# Tuning a nanobody against a metal-sulfur cluster assembly factor

A loop methionine is the landmark of this site on the target, a metal-sulfur cluster assembly factor. Its neighbours include a glutamate, a tryptophan and short helical stretches near the C-terminus.

Target sequence: MQPADIPTALKHRLQRIEDPEMGLSILDLGLIYGFEEKDNAVRLTMTLTSPTCPMGGLITDQVEEALAACFPGKPTEVVVTFDPPWTPERMTDDAF

Starting nanobody: EVQLVESGGGLVQAGGSLRLSCVASGITLRNRFTAWYRQPPGNERDWVATIRRENTLSADSVKGRFTVSRDNAKNTLYLQMNSLEPEDTATYYCWDFKLKIWGQGTLVTVSS

In silico complex, binder last:
Amino acid sequence: MQPADIPTALKHRLQRIEDPEMGLSILDLGLIYGFEEKDNAVRLTMTLTSPTCPMGGLITDQVEEALAACFPGKPTEVVVTFDPPWTPERMTDDAF
Amino acid sequence: EVQLVESGGGLVQAGGSLRLSCVASGITLRNRFTAWYRQPPGNERDWVATIRRENTLSADSVKGRFTVSRDNAKNTLYLQMNSLEPEDTATYYCWDFKLKIWGQGTLVTVSS
């Protein structure tokens, strides 16, 4: 799945969420794997740079807040997966 | 001309340690986005560890065992490899993300 499928308002909010280990936004790191809006509900699939990332909870909480802000009154779900595992090849060219 | 030259590989028993070096010329490694990759025999190159500014990340398979670092005065990237396992056997390469260049590689063989 591609980040280009994400609504503009959500992209703007996600761009402000940073991974403190790398000092880059989660969008620049390529952490978003997918986004679905179906049956009046919203699901975002993402990863972290590692399953043991100590900041993982903070990052996912901020993503939950961004979804709630963009889709008020809708059920939202953030799914964290490591399949495939993240590698630096997922980063955008602008991150380099 | 920009060059990356890896060294420090060799034969080591499982549980052992090695430190690999990547000396850069033609660029200054300070603040560059660089990484170690490895290519196990008969397989594709896999990411191992990366450094950007003062931040580092490692692949889960080596986390806690391998540490990437940089000596800016020597313009050298290091990979400290501890608790080596036979699965770590590979040719190790240094990579610059912006210029998209590799070194020639240094072979690490871990015997059981």

Numbering runs sequentially along each chain, with no antibody scheme. All structures and effects here are computed, and none comes from an experiment.

Initially, the binder's F33, R52 and L57 surround target M22, while its W47 lies against target W86, T87 and P88. Each round makes one or more swaps in the template, meaning the best design so far.

## Round 1: F33Y, R52N, N55E, F97A

Judged against the template, the F33Y, R52N, N55E, F97A variant has a looser predicted hold. In the template, binder F33 and F97 pack against target F96, while R52 and N55 hydrogen-bond to the backbone of target M22 and E21 respectively. The variant has no reliable pose, so I can't trace the loss to any one swap, and none is kept.

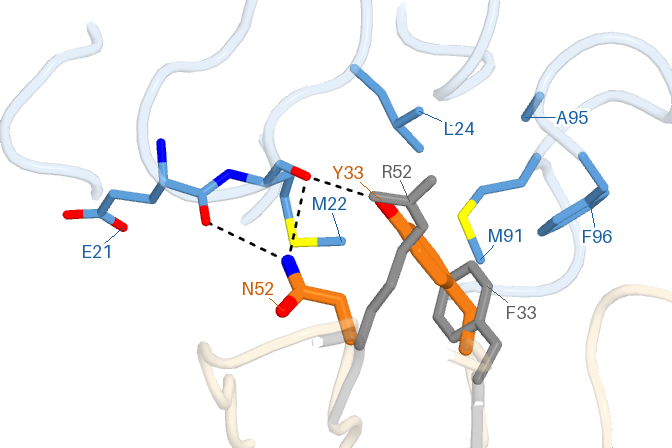
F33Y and R52N near target E21, M22, L24, M91 and F96, with old side chains gray, new ones orange and target residues blue. Dashes in these pictures mark polar contacts in a single prediction; the text follows the consensus of the predictions, so the two can differ.

## Round 2: L57I

With L57I, predicted binding comes out about equal to the template's. This CDR2 position rests on target M22, T49 and W86 with either side chain. Isoleucine has the same size and greasiness as leucine, which probably explains the tie. Leucine stays.

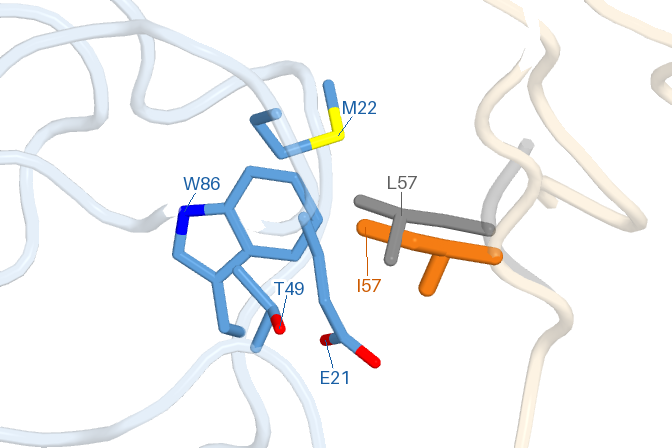
L57I beside target E21, M22, T49 and W86.

## Round 3: F33Y

Change the binder by F33Y alone, and predicted binding suffers. The CDR1 phenylalanine sits among target M22, M91 and F96, whereas the tyrosine version cannot be placed with confidence. My inference is that this oily spot has neither room nor a partner for the added hydroxyl. The swap is dropped.

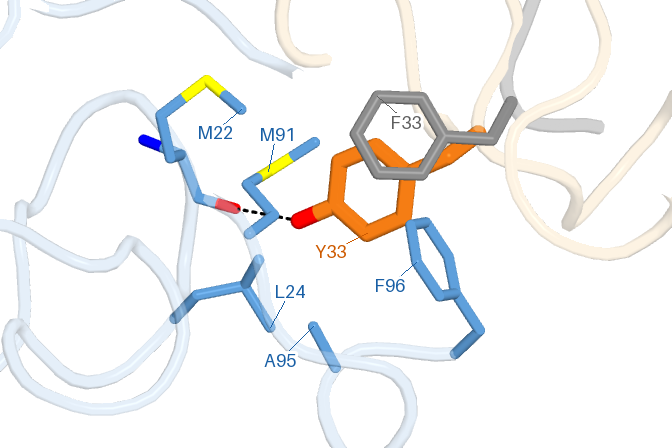
F33Y among target M22, L24, M91, A95 and F96.

## Round 4: R52Y, N55R, F97K

For R52Y, N55R and F97K together, the computed verdict is stabilizing, and this becomes the template. Binder Y52 gives up arginine's hydrogen bond to the target M22 backbone and packs against L24 and F96. Binder R55 keeps the bond to target E21's backbone and leans on M22.

In CDR3, K97 leaves target P88 but lies along M91 and F96, hydrogen-bonds to the T92 backbone and forms a salt bridge with D93. Lysine suits such a border, having a greasy stem and a charged tip. Binder W95 also settles onto target P88 and E89. The credit belongs to the set.

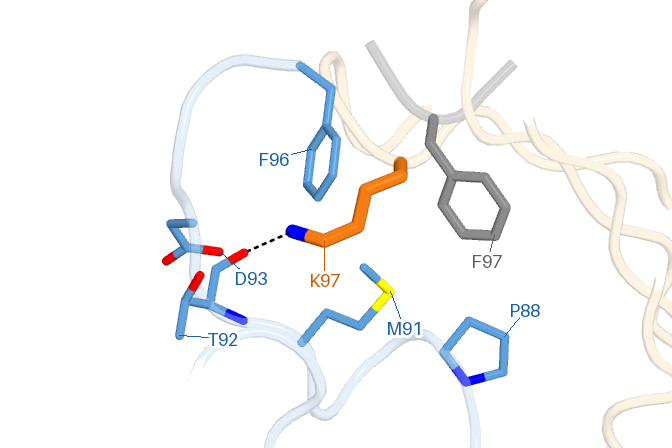
F97K with target P88, M91, T92, D93 and F96.

## Round 5: R55N, S58N, K97A, K98R

Next to the template, the R55N, S58N, K97A, K98R variant's modelled grip is neither firmer nor looser. Binder N55 lacks the hydrogen bond to target E21, A97 loses the D93 salt bridge, and position 58 stays out of contact. Meanwhile, binder R98 packs on target F96 and binder F33 picks up L24. Gains may be offsetting losses, and the template stands.

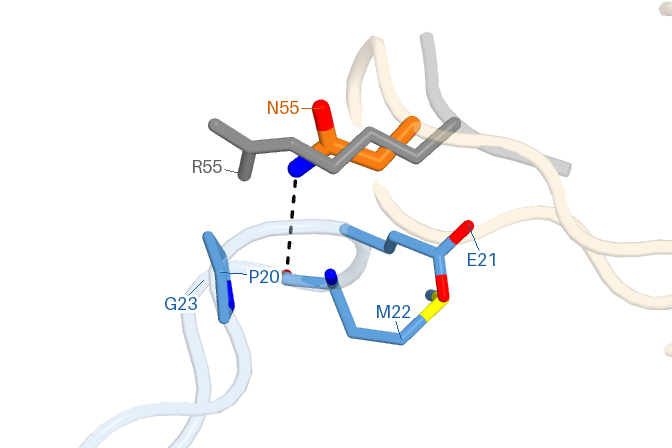
R55N beside target P20, E21, M22 and G23.

## Round 6: L99G

With L99G, binding is predicted to stay roughly level. Neither leucine nor glycine at this CDR3 position makes lasting contact with the target, so there is apparently little to lose. The template is unchanged.

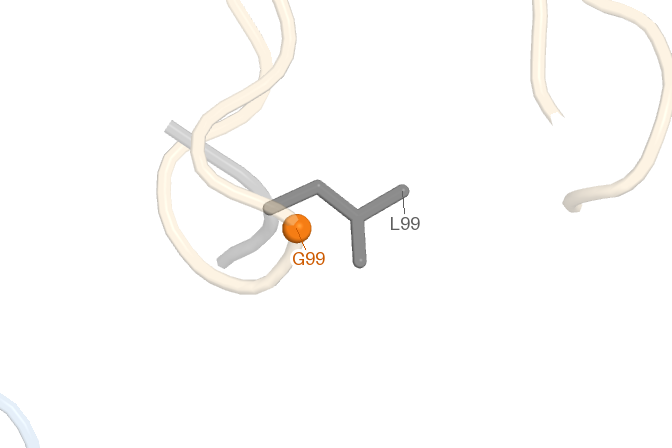
L99G, with no target residue near enough to draw.

## Round 7: F33Y, Y52M, K97V, K98W

The swaps are F33Y, Y52M, K97V and K98W, and what follows is a large predicted impairment. No trustworthy pose emerges. Valine cannot reproduce binder K97's salt bridge to target D93, and methionine removes the ring that meets target L24 and F96. F33Y is already unfavorable alone, but the others' shares are unknown. All are discarded.

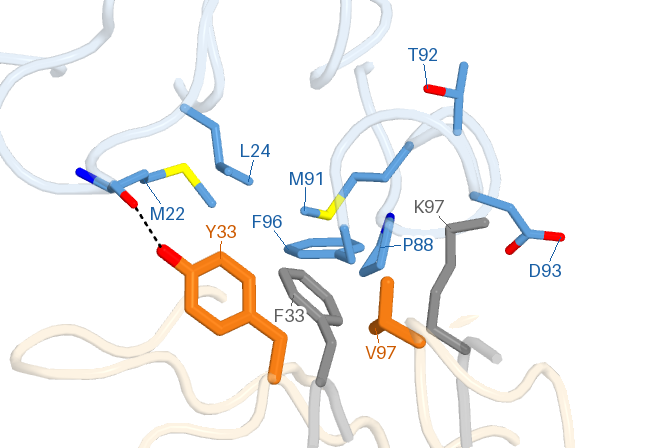
F33Y and K97V near target M22, P88, M91, D93 and F96.

## Round 8: F33L, Y52T, L57G, W95Y

The verdict on F33L, Y52T, L57G and W95Y is strongly destabilizing in the prediction, so the template stays. Every swap shrinks a side chain that touches the target, across a patch including M22, L24, W86 and P88. The combined loss of packing may be too much, but without a dependable pose I can't judge the swaps individually.

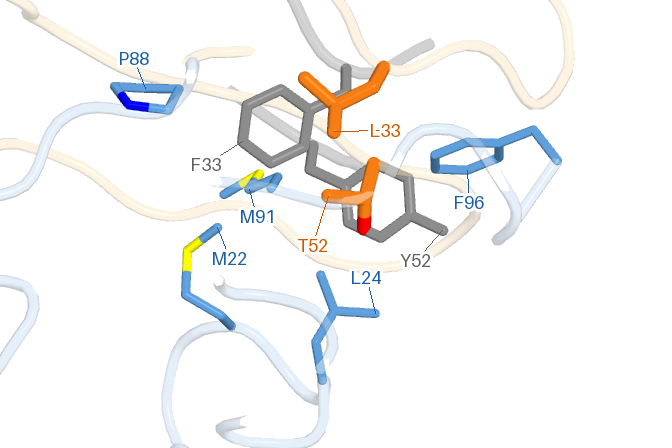
F33L and Y52T near target M22, L24, P88, M91 and F96.

## Round 9: R55N, S58N, K97A

Compared with the template, the R55N, S58N, K97A variant is expected to hold about as firmly. This is round 5 without K98R. Binder N55 now hydrogen-bonds to the target M22 backbone, N58 remains out of contact, and A97 touches only target F96. The tie suggests that K97's salt bridge is dispensable in this combination. Nothing carries forward.

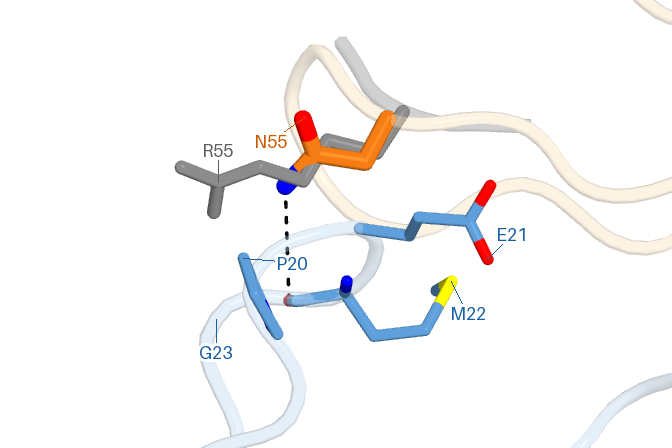
R55N next to target P20, E21, M22 and G23.

## Round 10: L57E

With L57E, predicted binding comes out weaker than the template's. Leucine covers target E21, M22, T49 and W86, but glutamate keeps only T49 and brings its negative charge close to E21. Repulsion and lost hydrophobic packing are the likely costs, and leucine is retained.

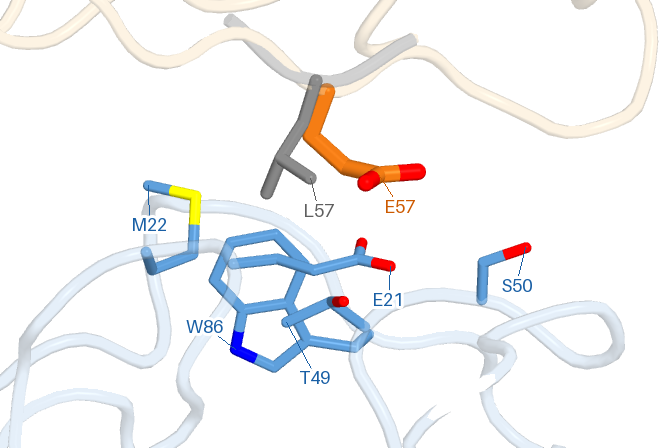
L57E near target E21, M22, T49, S50 and W86.

## Round 11: L57Y, K97N, K98P

Put L57Y, K97N and K98P into the binder, and computed binding falls sharply. The variant finds no convincing pose and is set aside. Tyrosine might crowd the space by target M22 and W86, asparagine has no charge to offer target D93, and proline could distort CDR3. This round cannot separate those guesses.

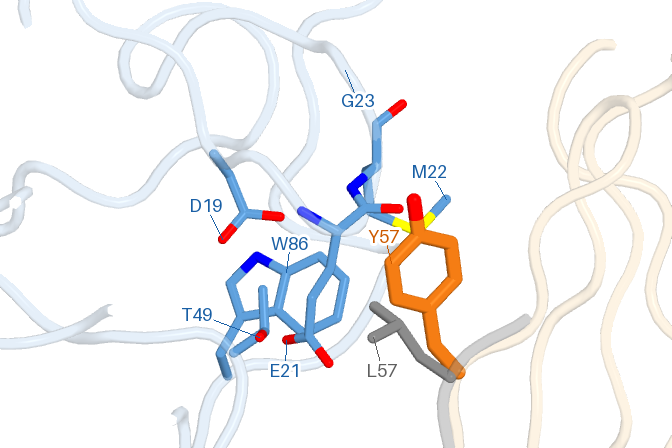
L57Y, overlaid on the earlier design's pose, near target E21, M22, T49 and W86.

## Round 12: K98R

K98R by itself gets a predicted verdict of neutral. The binder's lysine only grazes target F96, while arginine packs against it. A flat guanidinium group pairs well with an aromatic ring, but the added contact brings no clear benefit here, so the template keeps lysine.

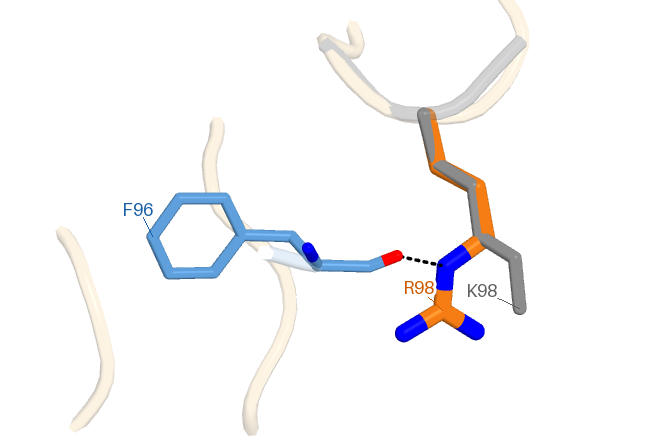
K98R beside target F96.

## Round 13: Y52L, R55T, K97R

Against the template, the Y52L, R55T, K97R variant has a looser modelled hold and is not adopted. Binder T55 preserves the contacts with target E21 and M22, and R97 keeps those with M91, T92 and D93, though not F96. Binder L52 loses target F96 and hardly reaches L24. I suspect the missing tyrosine ring, although it isn't tested alone.

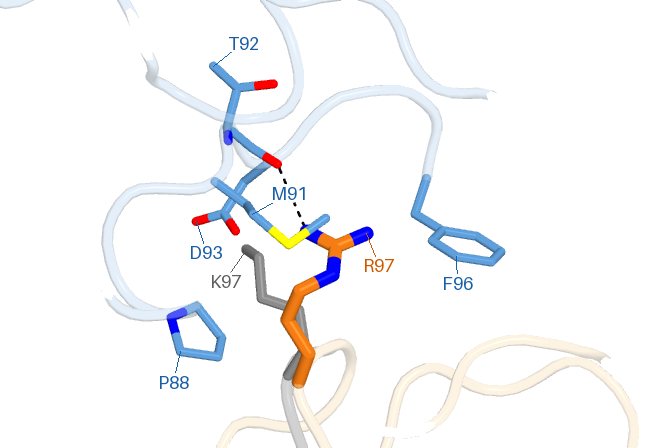
K97R with target P88, M91, T92, D93 and F96.

## Round 14: F33L

With F33L alone, predicted binding comes out stronger, giving a new template. Phenylalanine touches target M22, P88 and M91, while leucine keeps just M91, and binder K97 gains a hydrogen bond to the M91 backbone. The contacts don't fully explain the gain. A tight, nonpolar space would fit both this result and tyrosine's, and round 8's loss evidently can't be pinned on F33L alone.

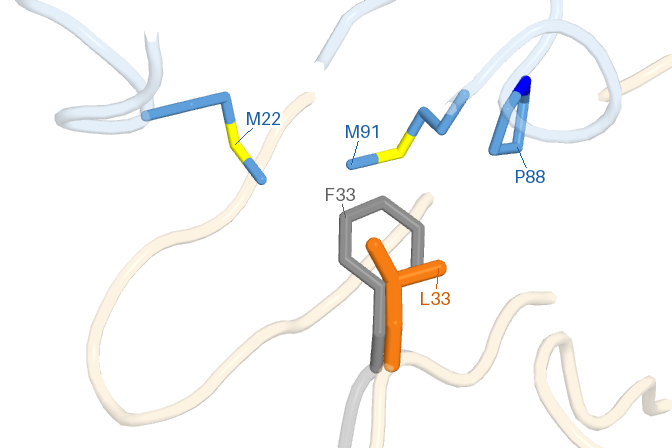
F33L beside target M22, P88 and M91.

## Round 15: Y52E, R55Y, K100R

Changing the binder by Y52E, R55Y and K100R brings a steep predicted drop. Binder E52 leaves target L24 and puts a charge against the nonpolar F96. Binder Y55 still touches target M22 but loses arginine's hydrogen bonds to the P20 and E21 backbone. R100 preserves lysine's salt bridge with target D93, so the CDR2 pair looks more suspect. The template stands.

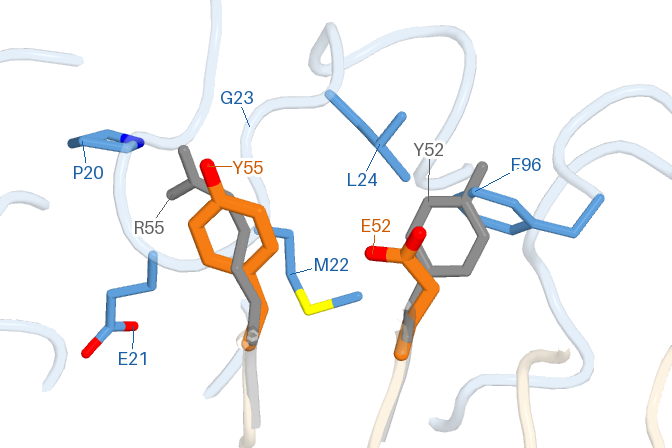
R55Y and Y52E near target P20, E21, M22, L24 and F96.

## Round 16: R30E, T50I, K98R, L99G

For R30E, T50I, K98R and L99G, the computed verdict is stabilizing, and all of them enter the template. Binder T50 touches only target P88, whereas the greasier I50 spans M22, P88 and M91. Binder R98 packs on target F96 and hydrogen-bonds to its backbone, while positions 30 and 99 make no lasting contact. In the framework, W47 gains a hydrogen bond to the target W86 backbone, and K63 pairs with target E21.

K98R and L99G were each neutral on an earlier template, so T50I is my leading candidate, though no variant isolates it.

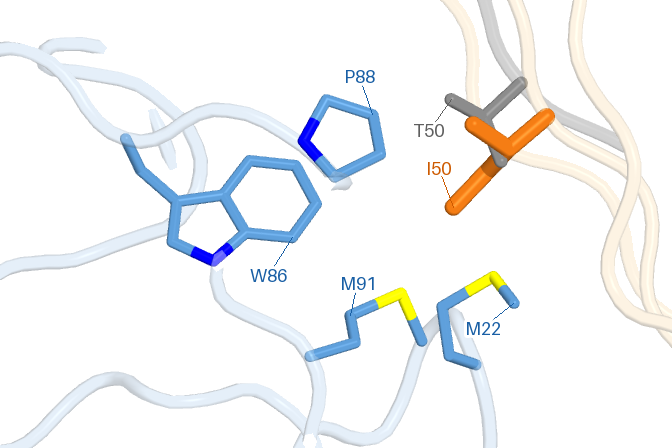
T50I among target M22, W86, P88 and M91.

## Round 17: L57F

Judged against the template, the L57F variant's predicted hold is far looser. The ring keeps target E21 and M22 but loses T49 and W86, and binder I50 slips off M22. New backbone hydrogen bonds elsewhere don't make up for it. Phenylalanine seems too bulky or flat for a niche that accepts leucine and isoleucine, so L57 stays.

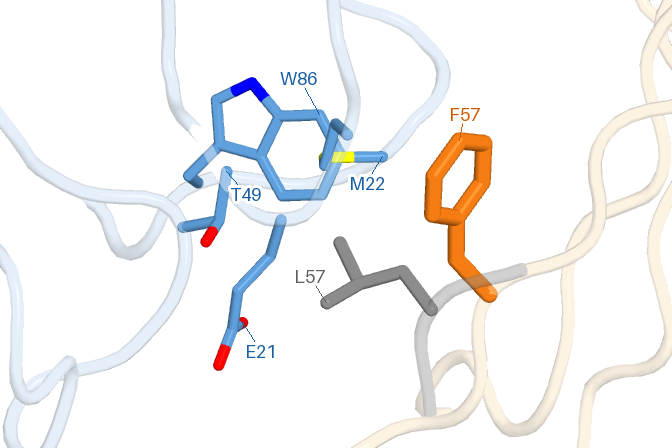
L57F beside target E21, M22, T49 and W86.

## Round 18: L33F, I50T, R55N

With L33F, I50T and R55N, each restoring a starting residue, predicted binding comes out much weaker. Binder F33 adds contact with target P88 and a backbone hydrogen bond to F96, but T50 loses M22 and M91 and only brushes P88. Binder N55 bonds to the target M22 backbone instead of P20 and E21, and the new W47 and K63 interactions disappear. Poorer filling of the hydrophobic center is a plausible cause. The template is kept.

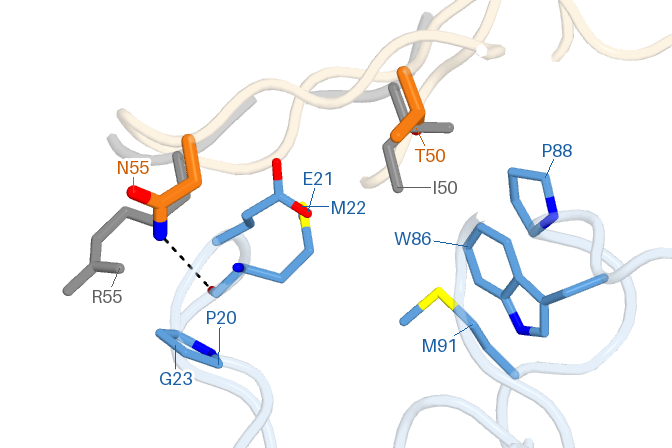
R55N and I50T near target P20, E21, M22, W86, P88 and M91.

## What this target wants

The best design is the one from round 16, carrying R30E, F33L, T50I, R52Y, N55R, F97K, K98R and L99G. Its interface is modelled with confidence, and its predicted binding is far better than the starting nanobody's.

Final sequence: EVQLVESGGGLVQAGGSLRLSCVASGITLENRLTAWYRQPPGNERDWVAIIYRERTLSADSVKGRFTVSRDNAKNTLYLQMNSLEPEDTATYYCWDKRGKIWGQGTLVTVSS

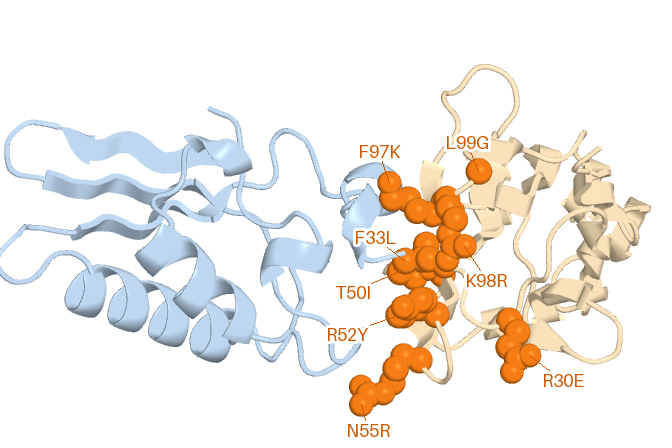
The final complex, with the target pale blue, the binder pale orange and side chains that differ from the start as orange spheres.

The predictions favor medium-sized aliphatic side chains in the center: binder L33 on target M91 and F96, I50 across M22, P88 and M91, and leucine or isoleucine at 57 against M22, T49 and W86. Aromatics flank them, with binder Y52 on target L24 and F96, and W47 and W95 around target P88. Support is most direct at 33 and 57, where swaps were tested alone.

At the rim, the favored design offers positive charges and hydrogen-bond donors. Binder R55 reaches the target P20 and E21 backbone, K63 meets E21, K97 and K100 meet D93, and R98 meets F96. There is some latitude here, since 55 and 97 can change together without a net predicted cost.

The predictions argue against tyrosine at 33 and against glutamate or phenylalanine at 57. Be wary of replacing Y52 too: every variant that does so fares worse, though always alongside other swaps.